The target is carboxymethylenebutenolidase, from bacteria.

Target sequence: MVSFHGLLHSPENVSVVKPIRTKILALHGYEDPMVPVSQVTAFENEMTNAHADWQVHVYGNTKHAFTNPQANDPNLGTVYNNVADKRSWVTMKSFFEEIFKT

Starting nanobody, numbered sequentially along its chain: EVQLVESGGGLVQAGGFLRLSCELRGSTFSFSIDAWFRQAPGKEREFVAGMFSDGSQIEFVKGRFTISRDNAKSTVYLQMSSLKPEDTAIYFCARLLVTIPGGHIHPQFYWGRGTQVTVSS

Every structure and outcome here is a computed prediction, not a laboratory measurement.

## Variant 1

Q: Do Phe52 to Leu and Leu96 to Asp give this binder better predicted affinity?

A: No, poorer. The original residues both pack against target Phe96, and binder Phe52 also meets target Lys93. The variant has no reliable pose, but placing a charge beside an aromatic surface is plausibly costly.

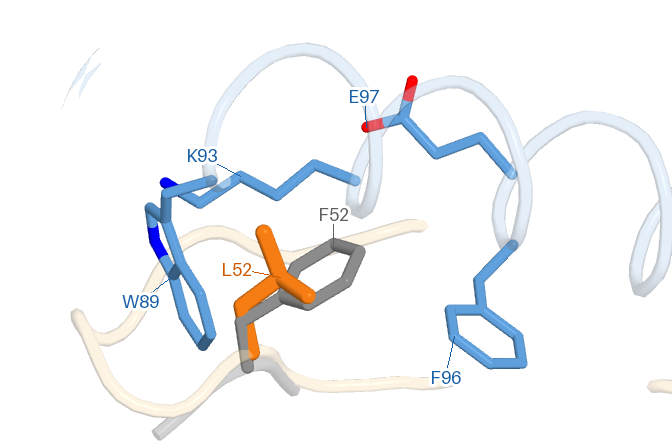
Phe52 to Leu on the earlier pose, with the old side chain gray, the new orange, and target residues, including Lys93 and Phe96, blue. Dashes in these pictures mark polar contacts in a single prediction; the discussion ignores those that don't recur across predictions.

## Variant 2

Q: Are Asp54 to Asn, Leu96 to Val and Pro107 to Leu positive, negative or null for predicted affinity?

A: Negative, most likely. Binder Asp54 forms a salt bridge with target Lys93, which a neutral Asn cannot do. That may contribute, though the new contacts are uncertain.

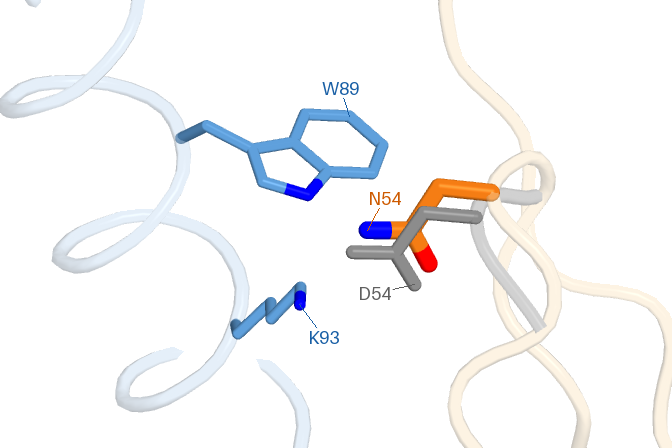
Asp54 to Asn on the earlier pose, with target Trp89 and Lys93.

## Variant 3

Q: With His104 to Ile, Ile105 to Phe and Phe109 to Tyr, does the binder gain or lose affinity?

A: Neither; predicted affinity is conserved. In a shifted pose, position 104 keeps target Phe43 and adds Ala26, while binder Phe31 gains target Trp89, Met92 and Phe96. Looser packing of position 109 against target Phe100 may offset this.

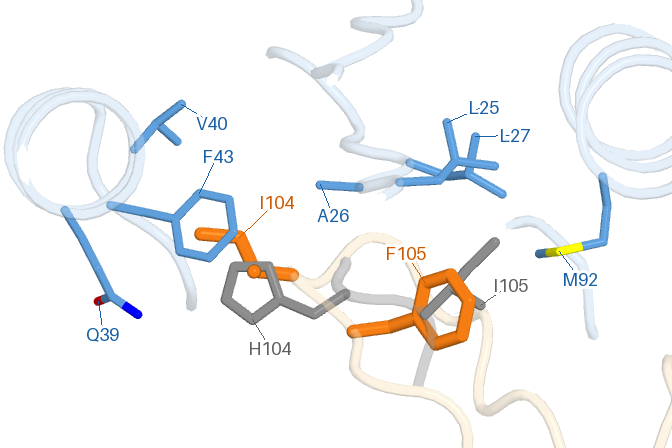
His104 to Ile and Ile105 to Phe, with target Leu25, Ala26 and Phe43.

## Variant 4

Q: Which way does binding move with Ser53 to Phe, Ser56 to Glu and Glu59 to Gln?

A: Downward: predicted binding deteriorates. Binder Ser56 hydrogen-bonds to target Lys93, and binder Ser53 grazes target Trp89. Larger replacements might crowd this area, but no dependable pose confirms it.

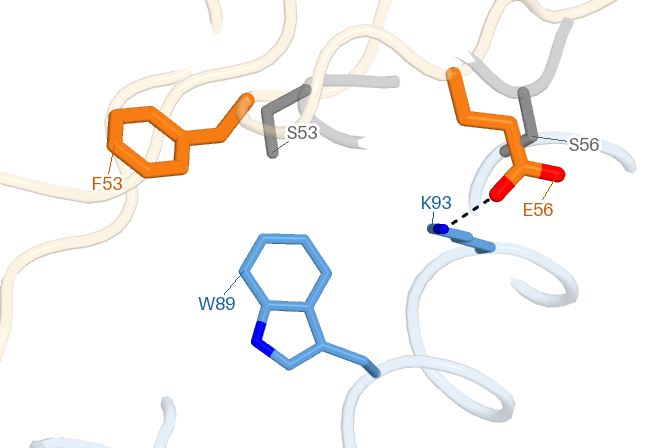
Ser56 to Glu and Ser53 to Phe, with target Trp89 and Lys93.

## Variant 5

Q: Should the combination of Ile33 to Tyr, Glu59 to Ala and Gly102 to Leu be avoided?

A: Yes, predicted binding drops. Binder Ile33 rests against target Phe96 and Phe100, where a tyrosine may be too bulky. The variant's placement is unresolved.

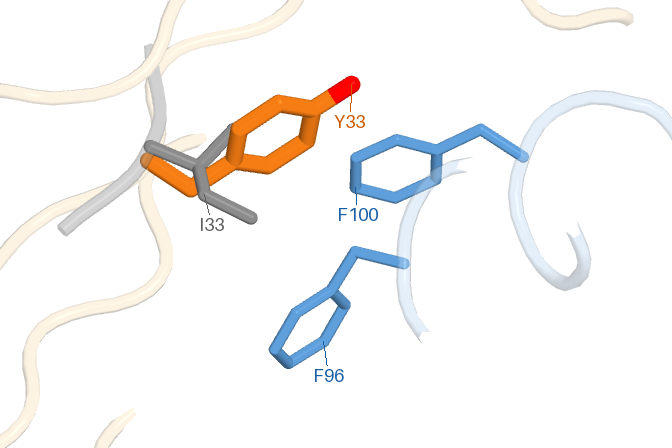
Ile33 to Tyr on the earlier pose, with target Phe96 and Phe100.

## Variant 6

Q: Do Gly103 to Ala and Phe109 to Thr improve on the running best?

A: No, predicted affinity is poorer. Thr removes a ring that packs against target Phe100, while Ala may restrict the loop at a glycine with no stable contact. Without a trustworthy pose, the cause stays open.

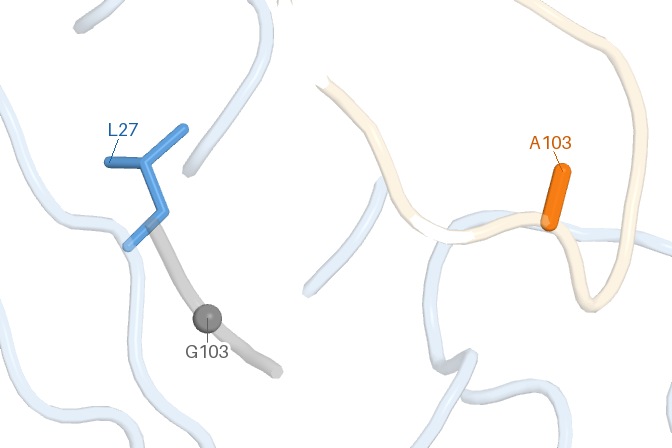
Gly103 to Ala on the earlier pose, with target Leu27.

## Variant 7

Q: How do Leu96 to Phe, Ile105 to Tyr and His106 to Tyr rate for predicted affinity?

A: Null, most likely. Binder Ile105 and His106 have no lasting contacts to lose, and position 96, originally against target Phe96, stays hydrophobic. That could explain the tolerance, although the new pose is uncertain.

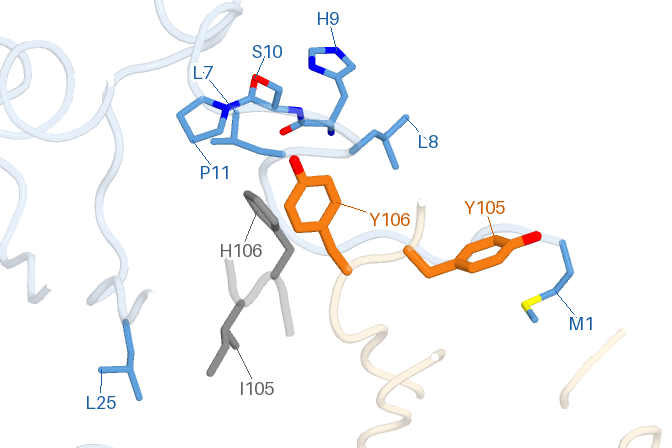
Ile105 to Tyr and His106 to Tyr on the earlier pose, with target Leu7, Leu8 and Leu25.

## Variant 8

Q: Is affinity gained or lost with Ile100 to Tyr, Ile105 to Val and Phe109 to Thr?

A: Neither; modelled affinity holds. The binder shifts, position 109 leaves target Phe100, and binder Phe31 picks up target Trp89. The new Tyr100 and Val105 only brush the target. The ring at 109 appears dispensable in this setting.

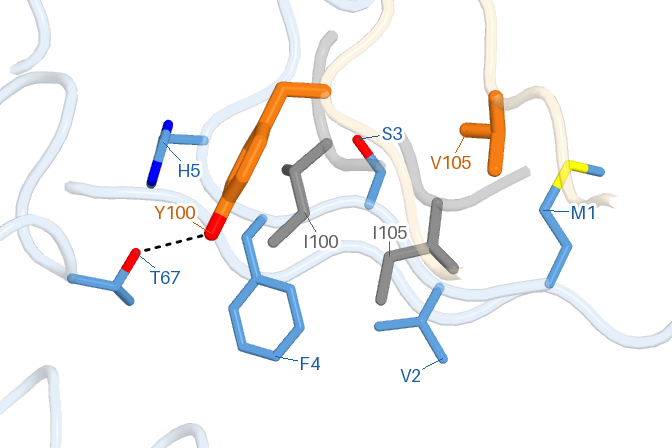
Ile105 to Val and Ile100 to Tyr, with the old binder on the new pose near target Met1, Val2 and Thr67.

## Variant 9

Q: In which direction do Val98 to Ile and His104 to Ile move binding?

A: Upward: predicted binding improves, and both mutations enter the running best. Binder Val98 only grazes target Phe96, whereas the longer Ile packs against it and target Met92, plausibly filling a gap. Position 104 stays on target Phe43. As the pose shifts, binder Phe109 leaves target Phe100, and binder Ile105 settles against target Leu25, Met92 and Phe96.

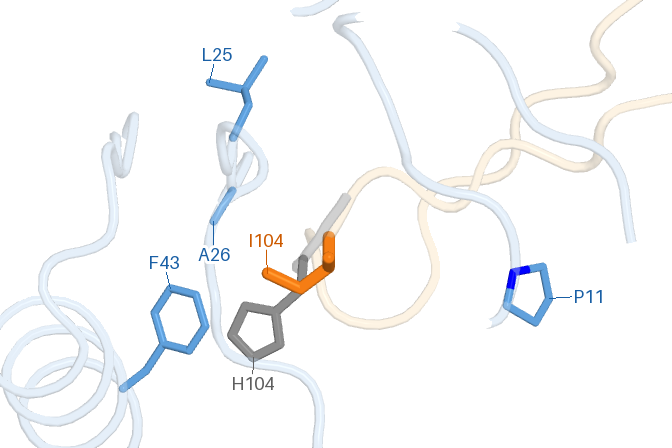
His104 to Ile, with target Leu25, Ala26 and Phe43.

## Variant 10

Q: Is Asp54 to Asn with Gly102 to Arg and Phe109 to Tyr a set to avoid?

A: Yes, modelled binding drops. Binder Asp54 now hydrogen-bonds to target Trp89 as well as pairing with target Lys93. Losing its charge is again a suspect, but no clear pose emerges.

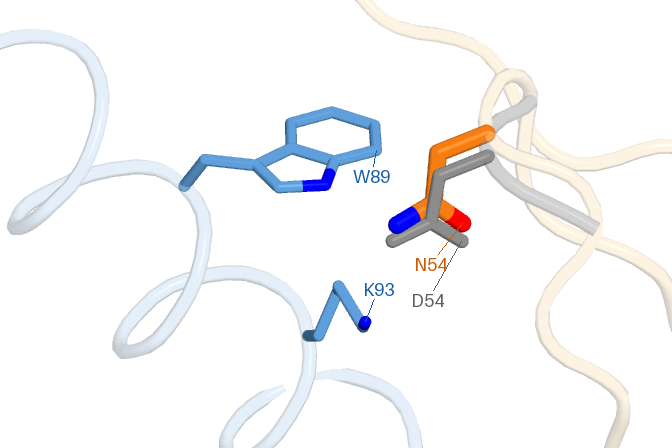
Asp54 to Asn on the earlier pose, beside target Trp89 and Lys93.

## Variant 11

Q: Do Ser53 to Thr, Glu59 to Leu and Gly102 to Arg give better predicted affinity than the running best has?

A: No, poorer. The original residues only skim target Trp89, Lys101 and His64, respectively, and the variant cannot be placed reliably. The contacts don't explain this loss.

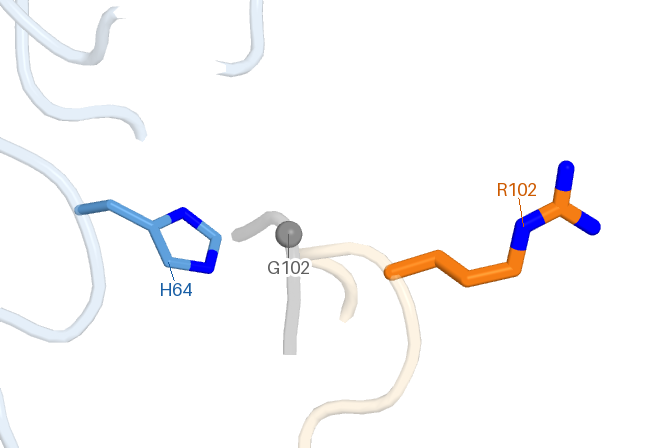
Gly102 to Arg on the earlier pose, with target His64.

## Variant 12

Q: Are Ser56 to Asp, Ile100 to Leu and Ile105 to Leu positive, negative or null for predicted affinity?

A: Positive, most likely, and all three carry forward. Position 56 turns its hydrogen bond to target Lys93 into a salt bridge, while position 100 stays on target Leu27. Binder Leu105 keeps the isoleucine's partners and adds target Phe95, plus a backbone hydrogen bond with target Leu25. Leucine branches farther from the backbone, which may suit this hydrophobic patch. The shifted pose also brings binder Phe31 onto target Trp89 and Met92.

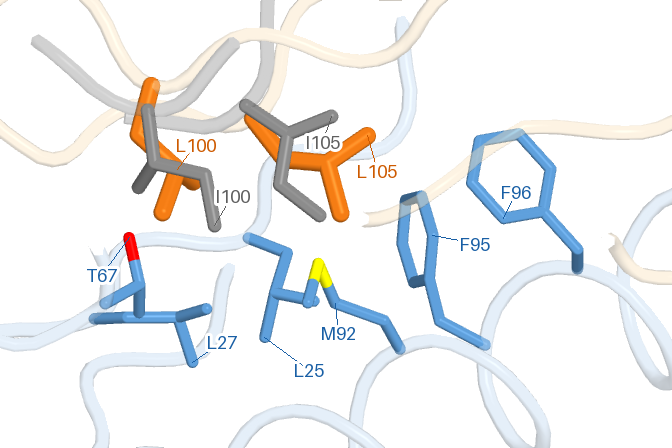
Ile105 to Leu and Ile100 to Leu, with target Leu25, Leu27, Met92, Phe95 and Phe96.

## Variant 13

Q: Does the binder gain or lose affinity with Gly102 to Tyr and Leu105 to Tyr?

A: It loses predicted affinity. Position 105 gives up its hydrophobic patch and backbone bond, merely brushing target Val2. Binder Leu100 and Gly103 release target Leu27, and binder Ile104 leaves target Phe43. One or both tyrosines seem to dislodge the CDR3 loop.

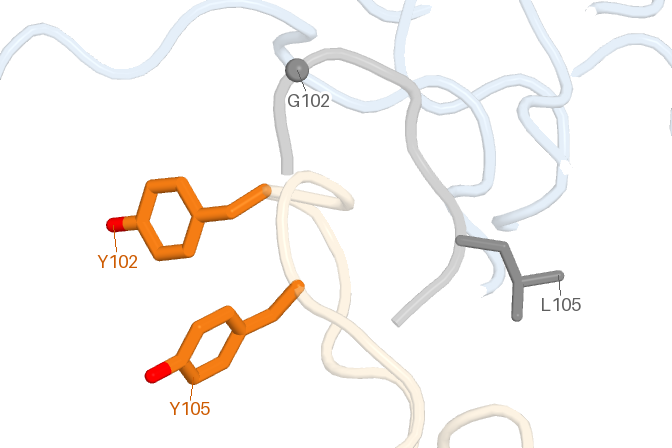
Leu105 to Tyr and Gly102 to Tyr, with the old binder on the new pose and no target residue near enough to draw.

## Variant 14

Q: Which way does binding go with Phe31 to Arg and Asp54 to Asn?

A: Downward: computed binding deteriorates. Binder Arg31 gains a salt bridge to target Asp85 but loses the ring's packing against target Met92, Lys93 and Phe96. Position 54 also loses its bridge to target Lys93. The new charge pair apparently cannot cover these losses.

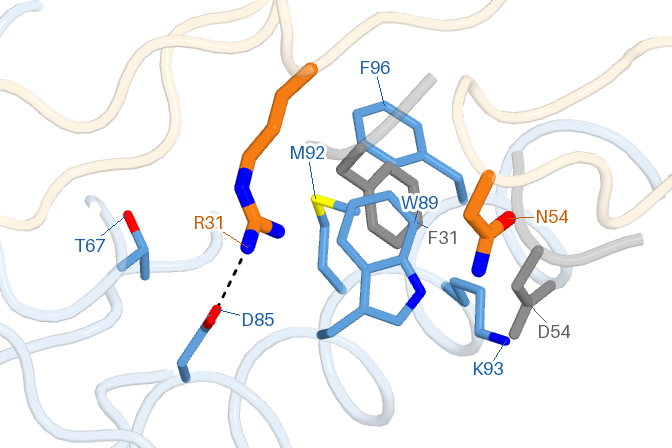
Phe31 to Arg and Asp54 to Asn, with target Asp85, Trp89 and Lys93.

## Variant 15

Q: Should pairing Asp56 to Gly with Ile104 to Met be avoided?

A: Yes, predicted binding drops sharply. Gly cannot keep the salt bridge to target Lys93, and flexible Met may fit target Phe43 less well than Ile. Both are inferences, since the pose is unresolved.

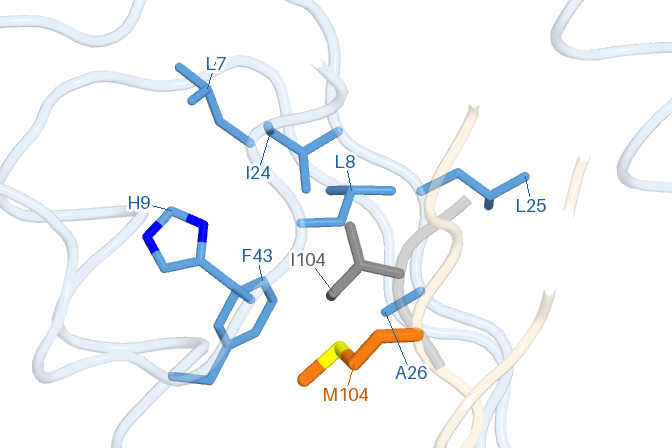
Ile104 to Met, with target Leu8, Leu25 and Phe43.

## Variant 16

Q: Do Phe52 to Asp and Gly102 to Asn give better predicted affinity?

A: No, far poorer. Binder Phe52 lies against target Lys93, Phe96 and Glu97, whereas binder Gly102 has no stable partner. No reliable pose results, but Asp would probably sacrifice packing and repel target Glu97.

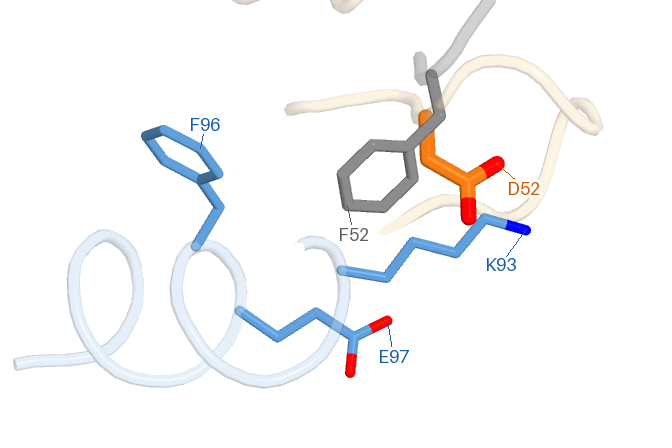
Phe52 to Asp on the earlier pose, with target Lys93, Phe96 and Glu97.

## Variant 17

Q: How do Leu96 to Ile and Gly102 to Arg rate for predicted affinity?

A: Strongly positive, most likely, and both join the running best. In a shifted pose, position 96 goes from grazing target Phe100 to packing against it. Binder Arg102 reaches where glycine cannot, lying against target Leu8 and hydrogen-bonding to target Gln39. Variants 10 and 11 lose with this same Arg, so any benefit seems to depend on the surrounding sequence.

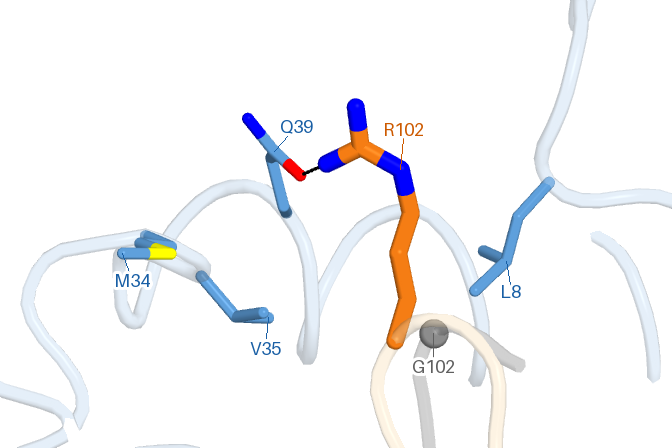
Gly102 to Arg, with target Leu8 and Gln39.

## Variant 18

Q: Is affinity gained or lost with Phe52 to Gln, Asp54 to Ile and Leu105 to Val?

A: The predicted loss is large. The pose shifts, position 52 trades target Lys93, Phe96 and Glu97 for Trp89, and position 54 loses its salt bridge. Binder Val105 keeps its backbone bond and gains target Leu27 but no longer reaches target Phe95. Disruption around target Lys93 may matter most.

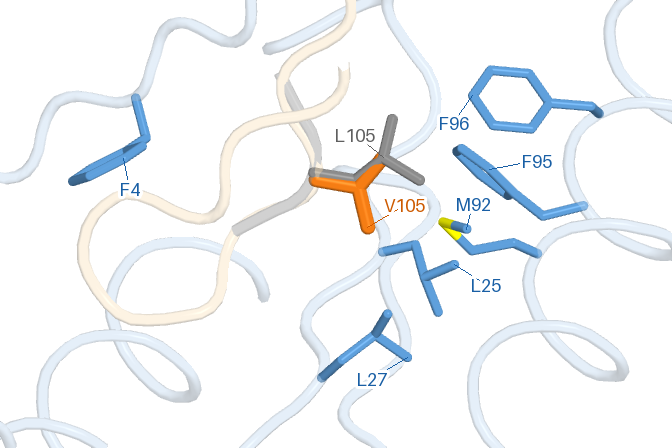
Leu105 to Val, with target Leu25, Leu27 and Phe95.

## Variant 19

Q: Should Asp54 to Asn with Ile58 to Leu be avoided?

A: Yes, predicted binding falls steeply. The binder moves, and positions 54 and 56 both lose their salt bridges to target Lys93. Position 58 keeps target Phe100 but swaps Glu97 for Lys93, while binder Phe31 slips off target Lys93 and Phe96. Even conservative mutations can apparently unsettle a whole network.

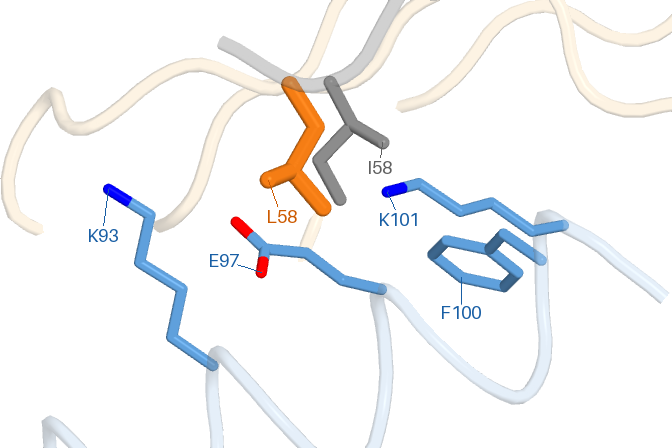
Ile58 to Leu, with target Lys93, Glu97 and Phe100.

## What this target wants

Variant 17 is the overall best, with far better predicted binding than the start and a moderately confident interface.

Final sequence: EVQLVESGGGLVQAGGFLRLSCELRGSTFSFSIDAWFRQAPGKEREFVAGMFSDGDQIEFVKGRFTISRDNAKSTVYLQMSSLKPEDTAIYFCARILITLPRGILHPQFYWGRGTQVTVSS

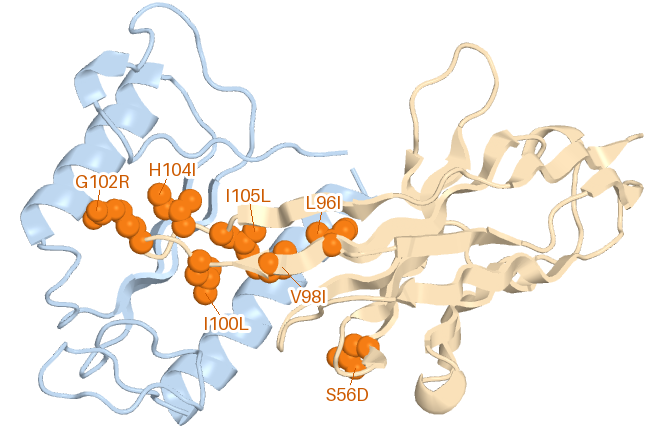
The final complex, with the target pale blue, the binder pale orange and side chains that differ from the start as orange spheres.

The predictions favor hydrophobic cover for the target helix running through Trp89, Met92, Phe96 and Phe100. The binder supplies it with aromatics at 31, 37, 47 and 52 and isoleucines at 33, 58, 96 and 98. Binder Asp54 and Asp56 both pair with target Lys93.

In CDR3, they favor aliphatic side chains: Leu100 against target Leu27, Ile104 against target Phe43, and Leu105 among target Leu25, Met92, Phe95 and Phe96. Binder Gly103 and Leu105 make backbone hydrogen bonds to target Leu27 and Leu25, and in this setting binder Arg102 can reach target Gln39.

The predictions argue against neutralizing binder Asp54, since every variant doing so fares worse. They also caution against replacing the binder's Phe31 or Phe52, removing its charge at 56, adding one at 96, or resizing Leu105 once it is seated. Because these mutations all come in combinations, each single-position lesson remains an inference.